A nanobody against Drosophila TBC1 domain family member whacked (wkd)

Target, Drosophila melanogaster wkd: MATAPRSLDTISLCSTVSSCPDRNGFYGGFQRTDKPKEPLSKAQIIAREKKWLYMIDNWSIYMSKNYKKIRDRCRKGIPKSVRPKAWFYLSGAYLLKKKNPNVYNELLEKPGNPTTIEEIKKDKHRQFPFHEMFLDEQKVGQIELFNVLKAYSIYNPKVGFCQAQAPIAAFLLMHLPAEDAFWVFVSVCDVYLQDYFIPGLEVIQNDAGILEGLLKKTCPPVYRHLQKHKVEPLLYMTDWFLCAMTRTLPWETLLRVWDCFLAEGIRVIFKVALVIIGASLSRHKVRKTCTGLCETLAVLRSPEEHIVEEEFIINNMMRLNLRVEDFQIEHTRQKARRAKQKAQQEAESSGSGNGHRRNMPTL

Starting nanobody, numbered sequentially: QVQLQESGGGLVQPGGSLRLSCAASGFTFSEYWMSWVRQAPGEGREWVSSISGSGGDTYYADSVKGRFTIARDNVKNTLYLLMDSLKSDDTAVYYCAKDSEYFLGDFDYWGQGTQVTVSS

Structure prediction before any mutation:
């Protein structure tokens, strides 16, 4: 029986904390709850709902002058009854819809790019995640999913359609009416995941480097293990980031992560990824069994159930010692690294051919 | 019933070039990400490059960027790896791998491999 908490070794190795267990027998900085989370009483739920509705009624004031309150309430979890409306406001979709009152319906009337339409039909038909709402081709869910994806492809033709967008749009349609879901989807694709879906997928490659740099800071033994076995971050993080965890996390955890994501942006996805990587691989016992590429990827793709539990993910992402500045430093470093690599690769190609540079150095 | 068969390996001098091919059958080739993975003697498997089902998105390990080009022909159901500026460090068995999903990250079927040897 695997009675030792798997996350104990992870944090002690990553955070430079000794191998000594804490008061509850756990090692490292990642903590497990000793007790199951107690359900909220009806009175507590109603009180949280009232606070959220008041915030929504005063949204511009809270966003401009008391954003910390919004963030903190998102971290506690948005009550189920209010969550769809809260997401609509958090994303800024309420402003997009207000500014564009007829645009969604107008987009639906347009034919769309025939090649893109076929790609949407193909992907929603064969490879879409299995959820009850979307299993039947004749149900309203499948029709609305097609409509949202088609409308977006016309709205932003620079992107068109990316396969990763289908799980995001489907997830939103489970919570919101089609037009509202469309505007949240536009915000997620164009603001939160800006340029992720442009063909070539260059932004996700840069973010893979950022994740690797942050892993080096937060969990050096795991970073070294992945480097030793040449496990590139794109191999495990691409689906996590492009789909905004919609294919990765169990339902209740996914809802909580999205409550935070819509408030705090892409940094939440980075933090959730770091928790999964750190908790999955920081125990020395686990790394000993991950002696190659495939074994290591299998552990990361199928994290143990306790690692992806709601309270584990939320509590440990808040405990990560990462500030906004840490993300900006890595962003700048990785852009410079990629620019240098691109220039070096171009020089090597020119040097191996008969290419003699004709341009003056000022170019 | 998935079958992947690599070919095109051989002995080459440093700075030389090779083209590897992988013939695929038993699945709808154009729907899946495909990858090249290599294994040098006495070492673990190292990811080299991946390509999306449509061929529109390509990724490369840092060690091969700018020297290797991954491509696919969805009419012939064939995956390619064009290797230029070869180094002794590129000596390995090169495997063609099929992803189990329409996104990169889970290699469920592998070919038998083709040997590439870079030596002076």
């Amino acid at each position: 029986m695997a009675t030792a908490p798997r996350s104990l070794d992870t944090i002690s190795l990553c955070s430079t904390v000794s191998s000594c267990p804490d008061r509850n027998g756990f090692y490292g900085g990642f903590q497990r709850t000793d007790k199951p989370k107690e359900p909220l009483s009806k009175a507590q739920i109603i009180a949280r709902e009232k606070k959220w509705l008041y915030m929504i009624d005063n949204w511009s004031i809270y966003m401009s002058k008391n954003y910390k309150k919004i963030r903190d309430r998102c971290r506690k979890g948005i009550p189920k009854s209010v969550r769809p409306k809260a997401w609509f406001y958090l994303s800024g979709a309420y402003l997009l819809k207000k500014k564009n009152p007829n645009v969604y319906n107008e987009l639906l009337e347009k034919p769309g790019n025939p090649t893109t339409i076929e790609e949407i039909k193909k992907d929603k038909h064969r490879q879409f995640p299995f959820h009850e709402m979307f299993l039947d081709e004749q149900k309203v869910g499948q029709i609305e999913l097609f409509n949202v994806l088609k409308a977006y492809s016309i709205y932003n033709p620079k992107v068109g359609f990316c396969q990763a967008q289908a799980p995001i749009a489907a997830f939103l349609l489970m919570h919101l009416p089609a037009e509202d879901a469309f505007w949240v989807f536009v915000s997620v694709c164009d603001v939160y995941l800006q340029d992720y879906f442009i063909p070539g997928l260059e932004v996700i490659q840069n973010d893979a480097g950022i994740l690797e740099g942050l892993l080096k800071k937060t969990c050096p033994p795991v970073y070294r293990h992945l480097q030793k076995h040449k496990v590139e971050p794109l191999l495990y993080m691409t689906d996590w980031f492009l789909c905004a965890m919609t294919r990765t996390l169990p339902w209740e955890t996914l809802l909580r992560v999205w409550d935070c994501f819509l408030a705090e942006g892409i940094r939440v996805i980075f933090k959730v990824a770091l928790v999964i990587i750190g908790a999955s691989l920081s125990r020395h016992k686990v790394r000993k069994t991950c002696t190659g590429l495939c074994e290591t990827l299998a552990v990361l793709r199928s994290p143990e159930e306790h690692i992806v539990e709601e309270e584990f993910i939320i509590n440990n992402m808040m405990r990560l010692n990462l500030r906004v500045e840490d993300f900006q430093i890595e962003h700048t470093r990785q852009k410079a690294r990629r620019a240098k690599q691109k220039a070096q690769q171009e020089a090597e190609s020119s040097g191996s051919g008969n290419g003699h540079r004709r341009n003056m150095p000022t170019l | 019933q998935v079958q992947l068969q690599e070919s095109g390996g051989g002995l080459v001098q440093p700075g030389g070039s090779l083209r590897l091919s992988c013939a695929a059958s038993g699945f709808t080739f154009s729907e899946y990400w495909m990858s090249w993975v290599r294994q040098a003697p006495g070492e673990g498997r190292e990811w080299v490059s991946s390509i999306s089902g449509s061929g529109g998105d390509t990724y490369y390990a840092d060690s091969v960027k700018g020297r290797f080009t991954i491509a696919r022909d969805n009419v012939k159901n064939t995956l390619y790896l064009l290797m230029d500026s070869l180094k002794s460090d590129d000596t390995a068995v090169y495997y063609c791998a099929k992803d189990s999903e329409y996104f990169l990250g889970d290699f469920d079927y592998w070919g038998q491999g083709t040997q590439v040897t870079v030596s002076s």

All structures and binding outcomes here are computed predictions, untested by experiment.

1. The candidate combines S52->R and D57->S in CDR2 with L104->F in CDR3. Originally, S52 has no steady partner, D57 rests on target L201, and L104 on target L235. Binding is predicted to be neither stronger nor weaker, so the starting design stays. F104 adds target L234 and a backbone hydrogen bond to R301, but R52 and S57 only graze the surface and binder D106 loses its packing against R301. Gains and losses may cancel.

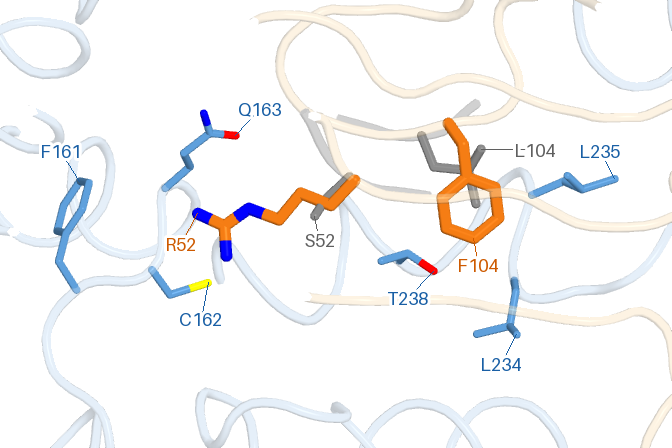
L104->F and S52->R (old side chains gray, new orange) with target F161, Q163, L234 and L235 (blue). Throughout, dashed lines are the polar contacts of just the one model drawn; only those that persist from model to model count as bonds in the text.

2. The CDR2 swaps D57->S and Y59->W alter residues lying against target L201, with Y59 also meeting Q205 and L234. The predicted result is improved binding, and both carry forward. W59 additionally reaches target I204 and T238, while S57 fits against G200 and L201. The broader ring may cover this largely nonpolar patch better, though neither swap is tested alone.

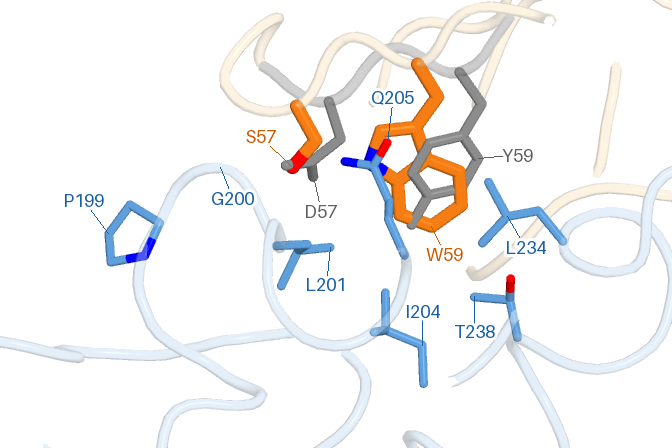
Y59->W and D57->S with target G200, L201, I204 and T238.

3. S52->R, at a position without steady contacts, accompanies W59->F, which replaces the ring spanning target L201, I204, Q205, L234 and T238. The pair lowers predicted affinity and is dropped. F59 keeps the same neighbors, and R52 merely brushes target F161, C162 and Q163. These contacts do not explain the decline.

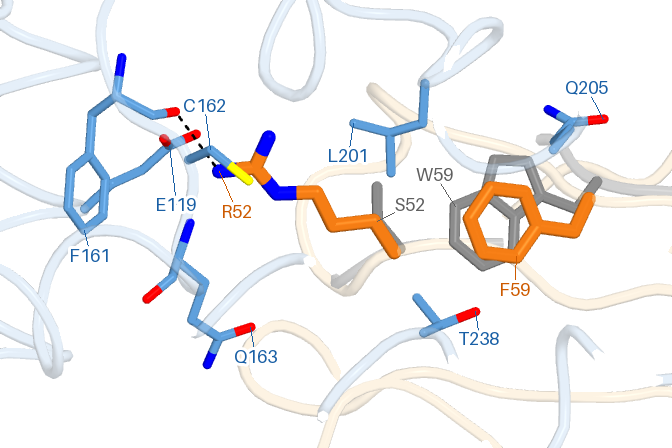
W59->F and S52->R with target F161, Q163, L201 and T238.

4. CDR3 receives Y102->W, F103->Y and G105->Q. Beforehand, Y102 hydrogen-bonds to target D123 and Q127, F103 sits among A164, T238, D239, L242 and C243, and G105 skims L235, L297 and R301. Modelling suggests that the swaps severely hinder recognition, and none is kept. No reliable bound arrangement emerges. Crowding by the larger side chains is possible, but no single swap can be blamed.

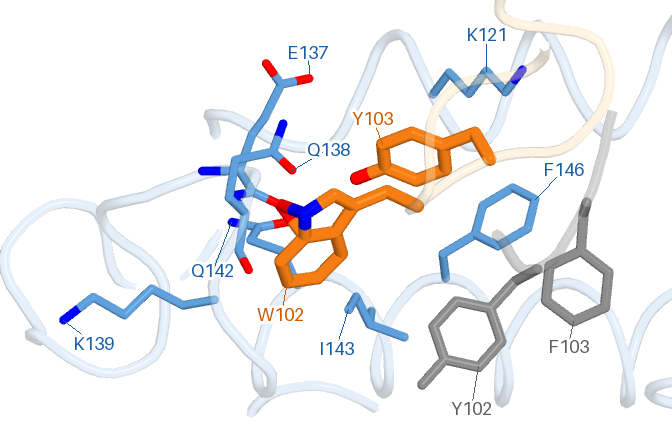
Y102->W and F103->Y, with the old binder overlaid on the new pose, and target E137, Q138, Q142 and F146.

5. S52->R is paired with the framework swap D62->K. S52 lacks a steady partner, while D62 forms a salt bridge with target R337 and a hydrogen bond with Q341. The computed verdict is neutral, leaving the best design so far unchanged. R52 meets target L201, and K62 pairs with E212 while its backbone bonds to E232. The charge reversal seems to trade one salt bridge for another.

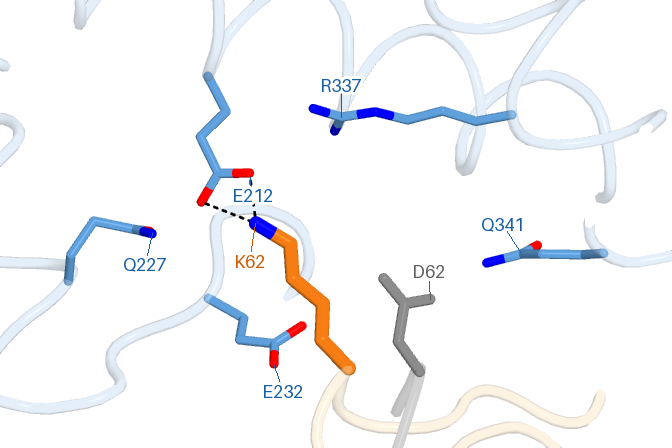
D62->K with target E212, E232, R337 and Q341.

6. Y102->K and L104->W replace the tyrosine bonded to target D123 and Q127 and the leucine resting on L235. With these in place, the nanobody is expected to bind about as well, and neither is kept. The pose shifts: W104 reaches target L201, T238, D239 and L242, while K102 lies against the similarly charged R126. Lost hydrogen bonds may offset the new packing.

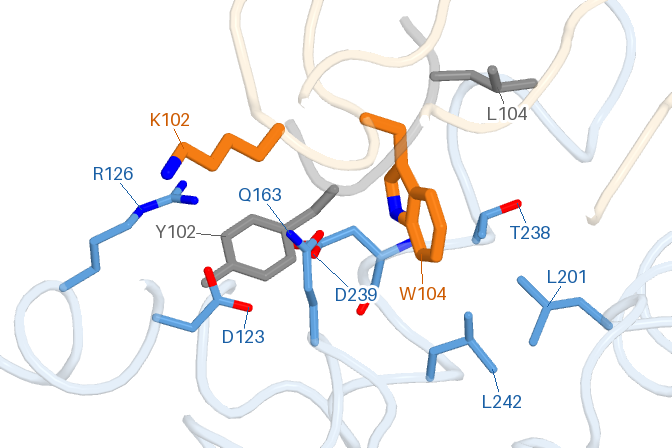
Y102->K and L104->W, with the old binder overlaid on the new pose, and target R126, L201, T238 and D239.

7. S52->R comes with W59->Y, changing the unengaged serine and the ring on the target's L201 patch. The predicted effect is much weaker binding, and the pair is discarded. No dependable pose is found, so contacts offer no explanation. Tyrosine itself can fit here, as the starting design shows.

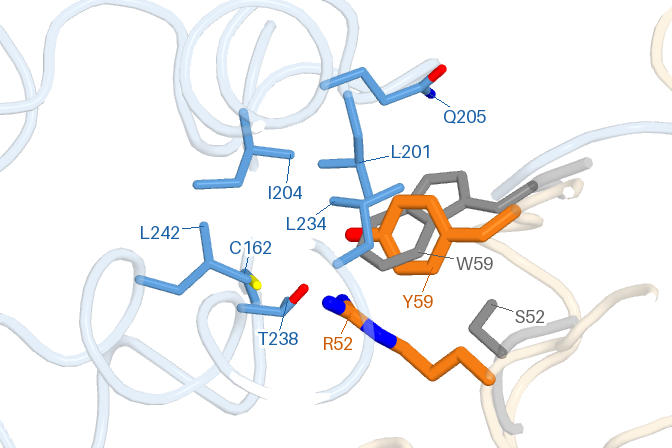
W59->Y and S52->R with target L201, I204, Q205 and L234.

8. This candidate joins S52->R, W59->Y, D62->K and F103->R. Beforehand, S52 is unengaged, W59 covers the target's L201 patch, D62 pairs with R337, and F103 lies against D239 and its neighbors. On balance, predicted binding improves, making this the best design so far. R52 leans on target L201, Y59 and S57 hydrogen-bond to the backbone of L201 and G200 respectively, and K62 pairs with E212. R103 contacts target D239 and the like-charged R301, which gains a salt bridge from binder D106. Since the subsets in candidates 5 and 7 bring no gain, the benefit probably depends on the combination.

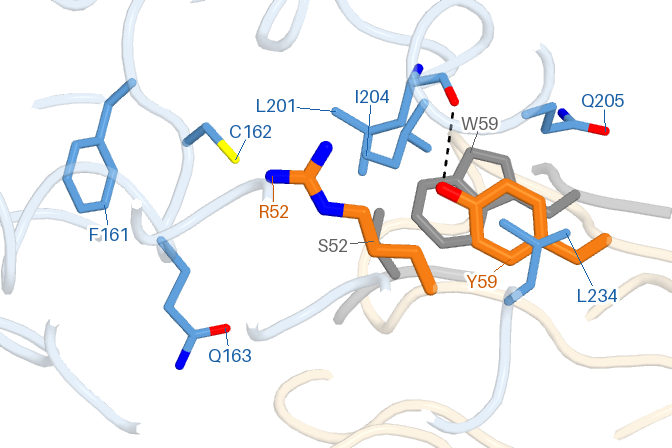
W59->Y and S52->R with target F161, L201, Q205 and L234.

9. G53->S and S54->K alter CDR2 positions without steady contacts, while R103->F removes the arginine beside target D239 and R301. Together they sharply lower predicted affinity and are dropped. S53 finds no partner, K54 grazes target E119, and F103 meets D239, C243 and R247. Binder Y59 loses its hydrogen bond and D106 its salt bridge, which may account for the decline.

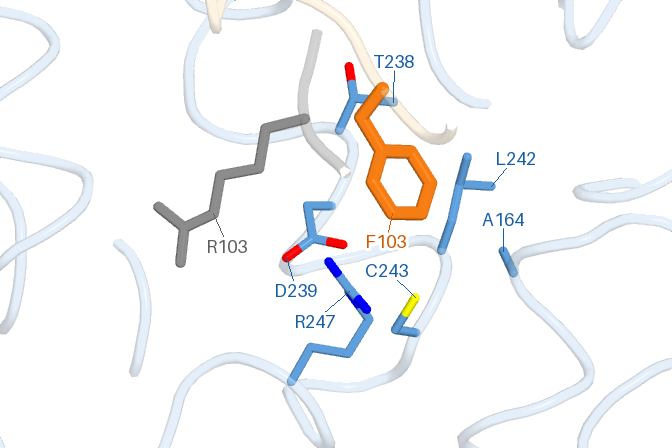
R103->F, with the old binder overlaid on the new pose, and target D239, C243 and R247.

10. The swaps are G56->A and Y102->R. G56 shares a backbone hydrogen bond with target G200, and Y102 now lies against R126 and R247. Modelling suggests slightly enhanced recognition, and both carry forward. A56 trades the hydrogen bond for packing against target P199, R102 forms a salt bridge with D123, and binder E43 gains one with K230. Repulsion between R102 and target R126 may limit the benefit.

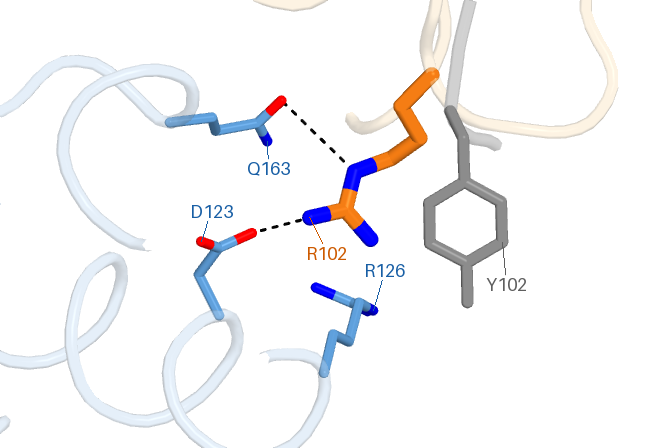
Y102->R, with the old binder overlaid on the new pose, and target D123, R126 and Q163.

11. A56->G, Y59->W and R102->Y change residues that engage target P199, the L201 backbone and D123, respectively. The computed verdict is unfavorable, and none is retained. W59 gains target I204 and T238 but lacks tyrosine's hydrogen bond, G56 makes only glancing contact, and Y102 bonds to R126 and Q127. Losing the salt bridges to target D123 and K230 may contribute. The sequence differs from candidate 8 only at position 59, suggesting that tryptophan offers no advantage in this setting.

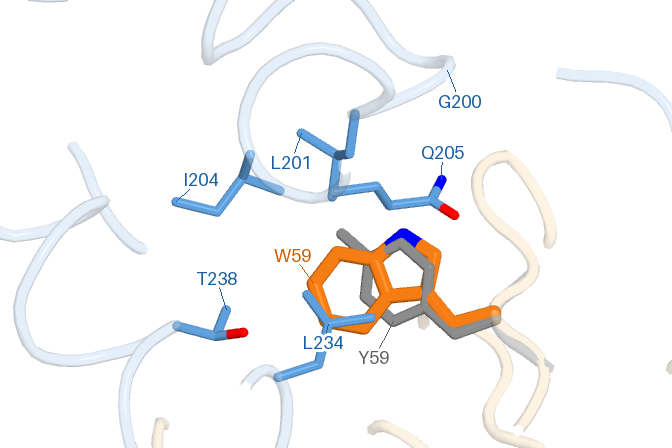
Y59->W with target L201, I204, Q205 and T238.

12. E101->Y alone replaces a CDR3 glutamate that just brushes target R247. With it in place, the nanobody is expected to bind about the same, so E101 stays. Y101 hydrogen-bonds to target D123 and Q127 and lies against R126 and Q163. Losses elsewhere may balance this: binder E43 gives up its salt bridge, A56 its packing against P199, and W110 its packing against C294.

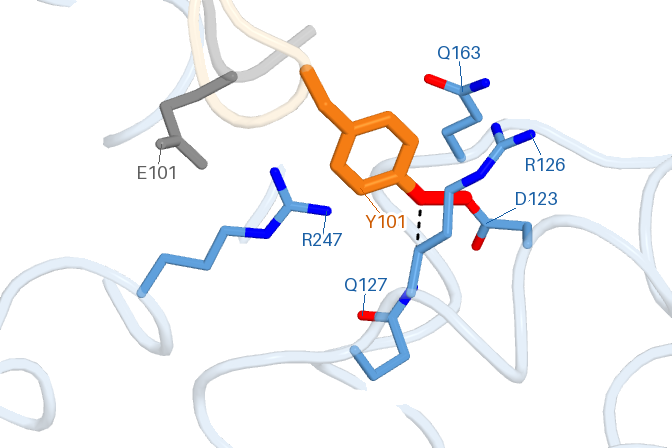
E101->Y with target D123, R126, Q127 and Q163.

13. A56->G, E101->Y and R102->W replace residues that rest on target P199, skim R247 and pair with D123, respectively. Predicted binding is neither stronger nor weaker, and the best design so far stands. G56 bonds to the backbone of target G200, Y101 hydrogen-bonds to D123, and W102 lies against R126 and R247. Aromatic rings suit arginine neighbors, which may compensate for the lost salt bridges to D123 and K230.

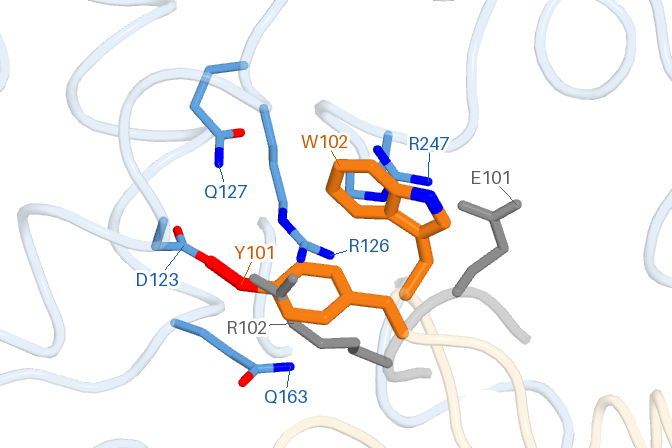
R102->W and E101->Y with target D123, R126 and R247.

14. A56->G and E101->Y now accompany R102->F, again changing the residues at target P199, R247 and D123. The prediction is that binding is essentially unaffected, and the swaps are not kept. G56 and Y101 bond as in candidate 13, while F102 touches target R126, Q127 and R247. Ring size at binder position 102 seems to matter little here.

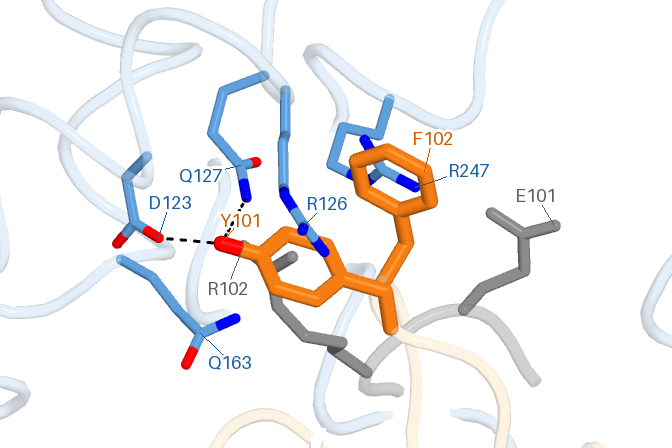
R102->F and E101->Y with target D123, R126, Q127 and R247.

The best design overall is candidate 10, carrying S52->R, G56->A, D57->S, D62->K, Y102->R and F103->R. It is predicted to bind far better than the start, with moderate confidence in the modelled interface.

Final sequence: QVQLQESGGGLVQPGGSLRLSCAASGFTFSEYWMSWVRQAPGEGREWVSSIRGSGASTYYAKSVKGRFTIARDNVKNTLYLLMDSLKSDDTAVYYCAKDSERRLGDFDYWGQGTQVTVSS

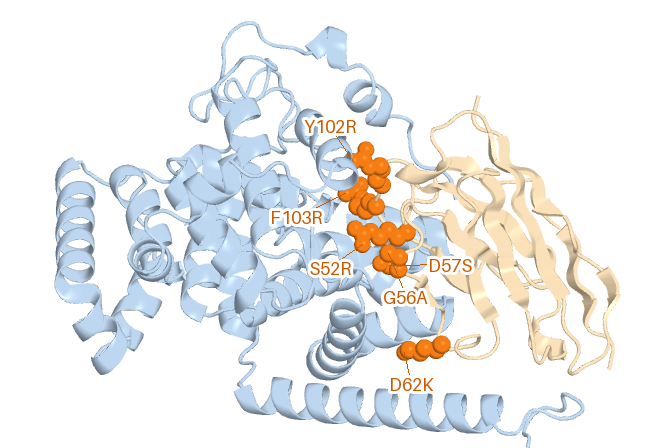
The final complex, with the target pale blue, the binder pale orange and side chains that differ from the start as orange spheres.

The predictions favor a binder that grips the target's P199 to L201 loop with small residues at 56 and 57 and an aromatic ring at 59. Tyrosine suits 59 alongside R52, K62 and R103, whereas tryptophan serves in the earlier setting. Nonpolar binder residues W47, L104, F107 and W110 cover target L234, L235, L293 and C294. Charges are matched around them: binder E31 with target R126, E43 and E46 with K230, K62 with E212, and R102 with D123, while R103 lies against D239.

The predictions argue against enlarging binder positions 102, 103 and 105 together, shrinking W59 with only S52->R alongside, or restoring F103 together with S53 and K54. Extra aromatic contacts at 101 or 104 bring no clear gain in the candidates tried, where each comes with contacts lost elsewhere.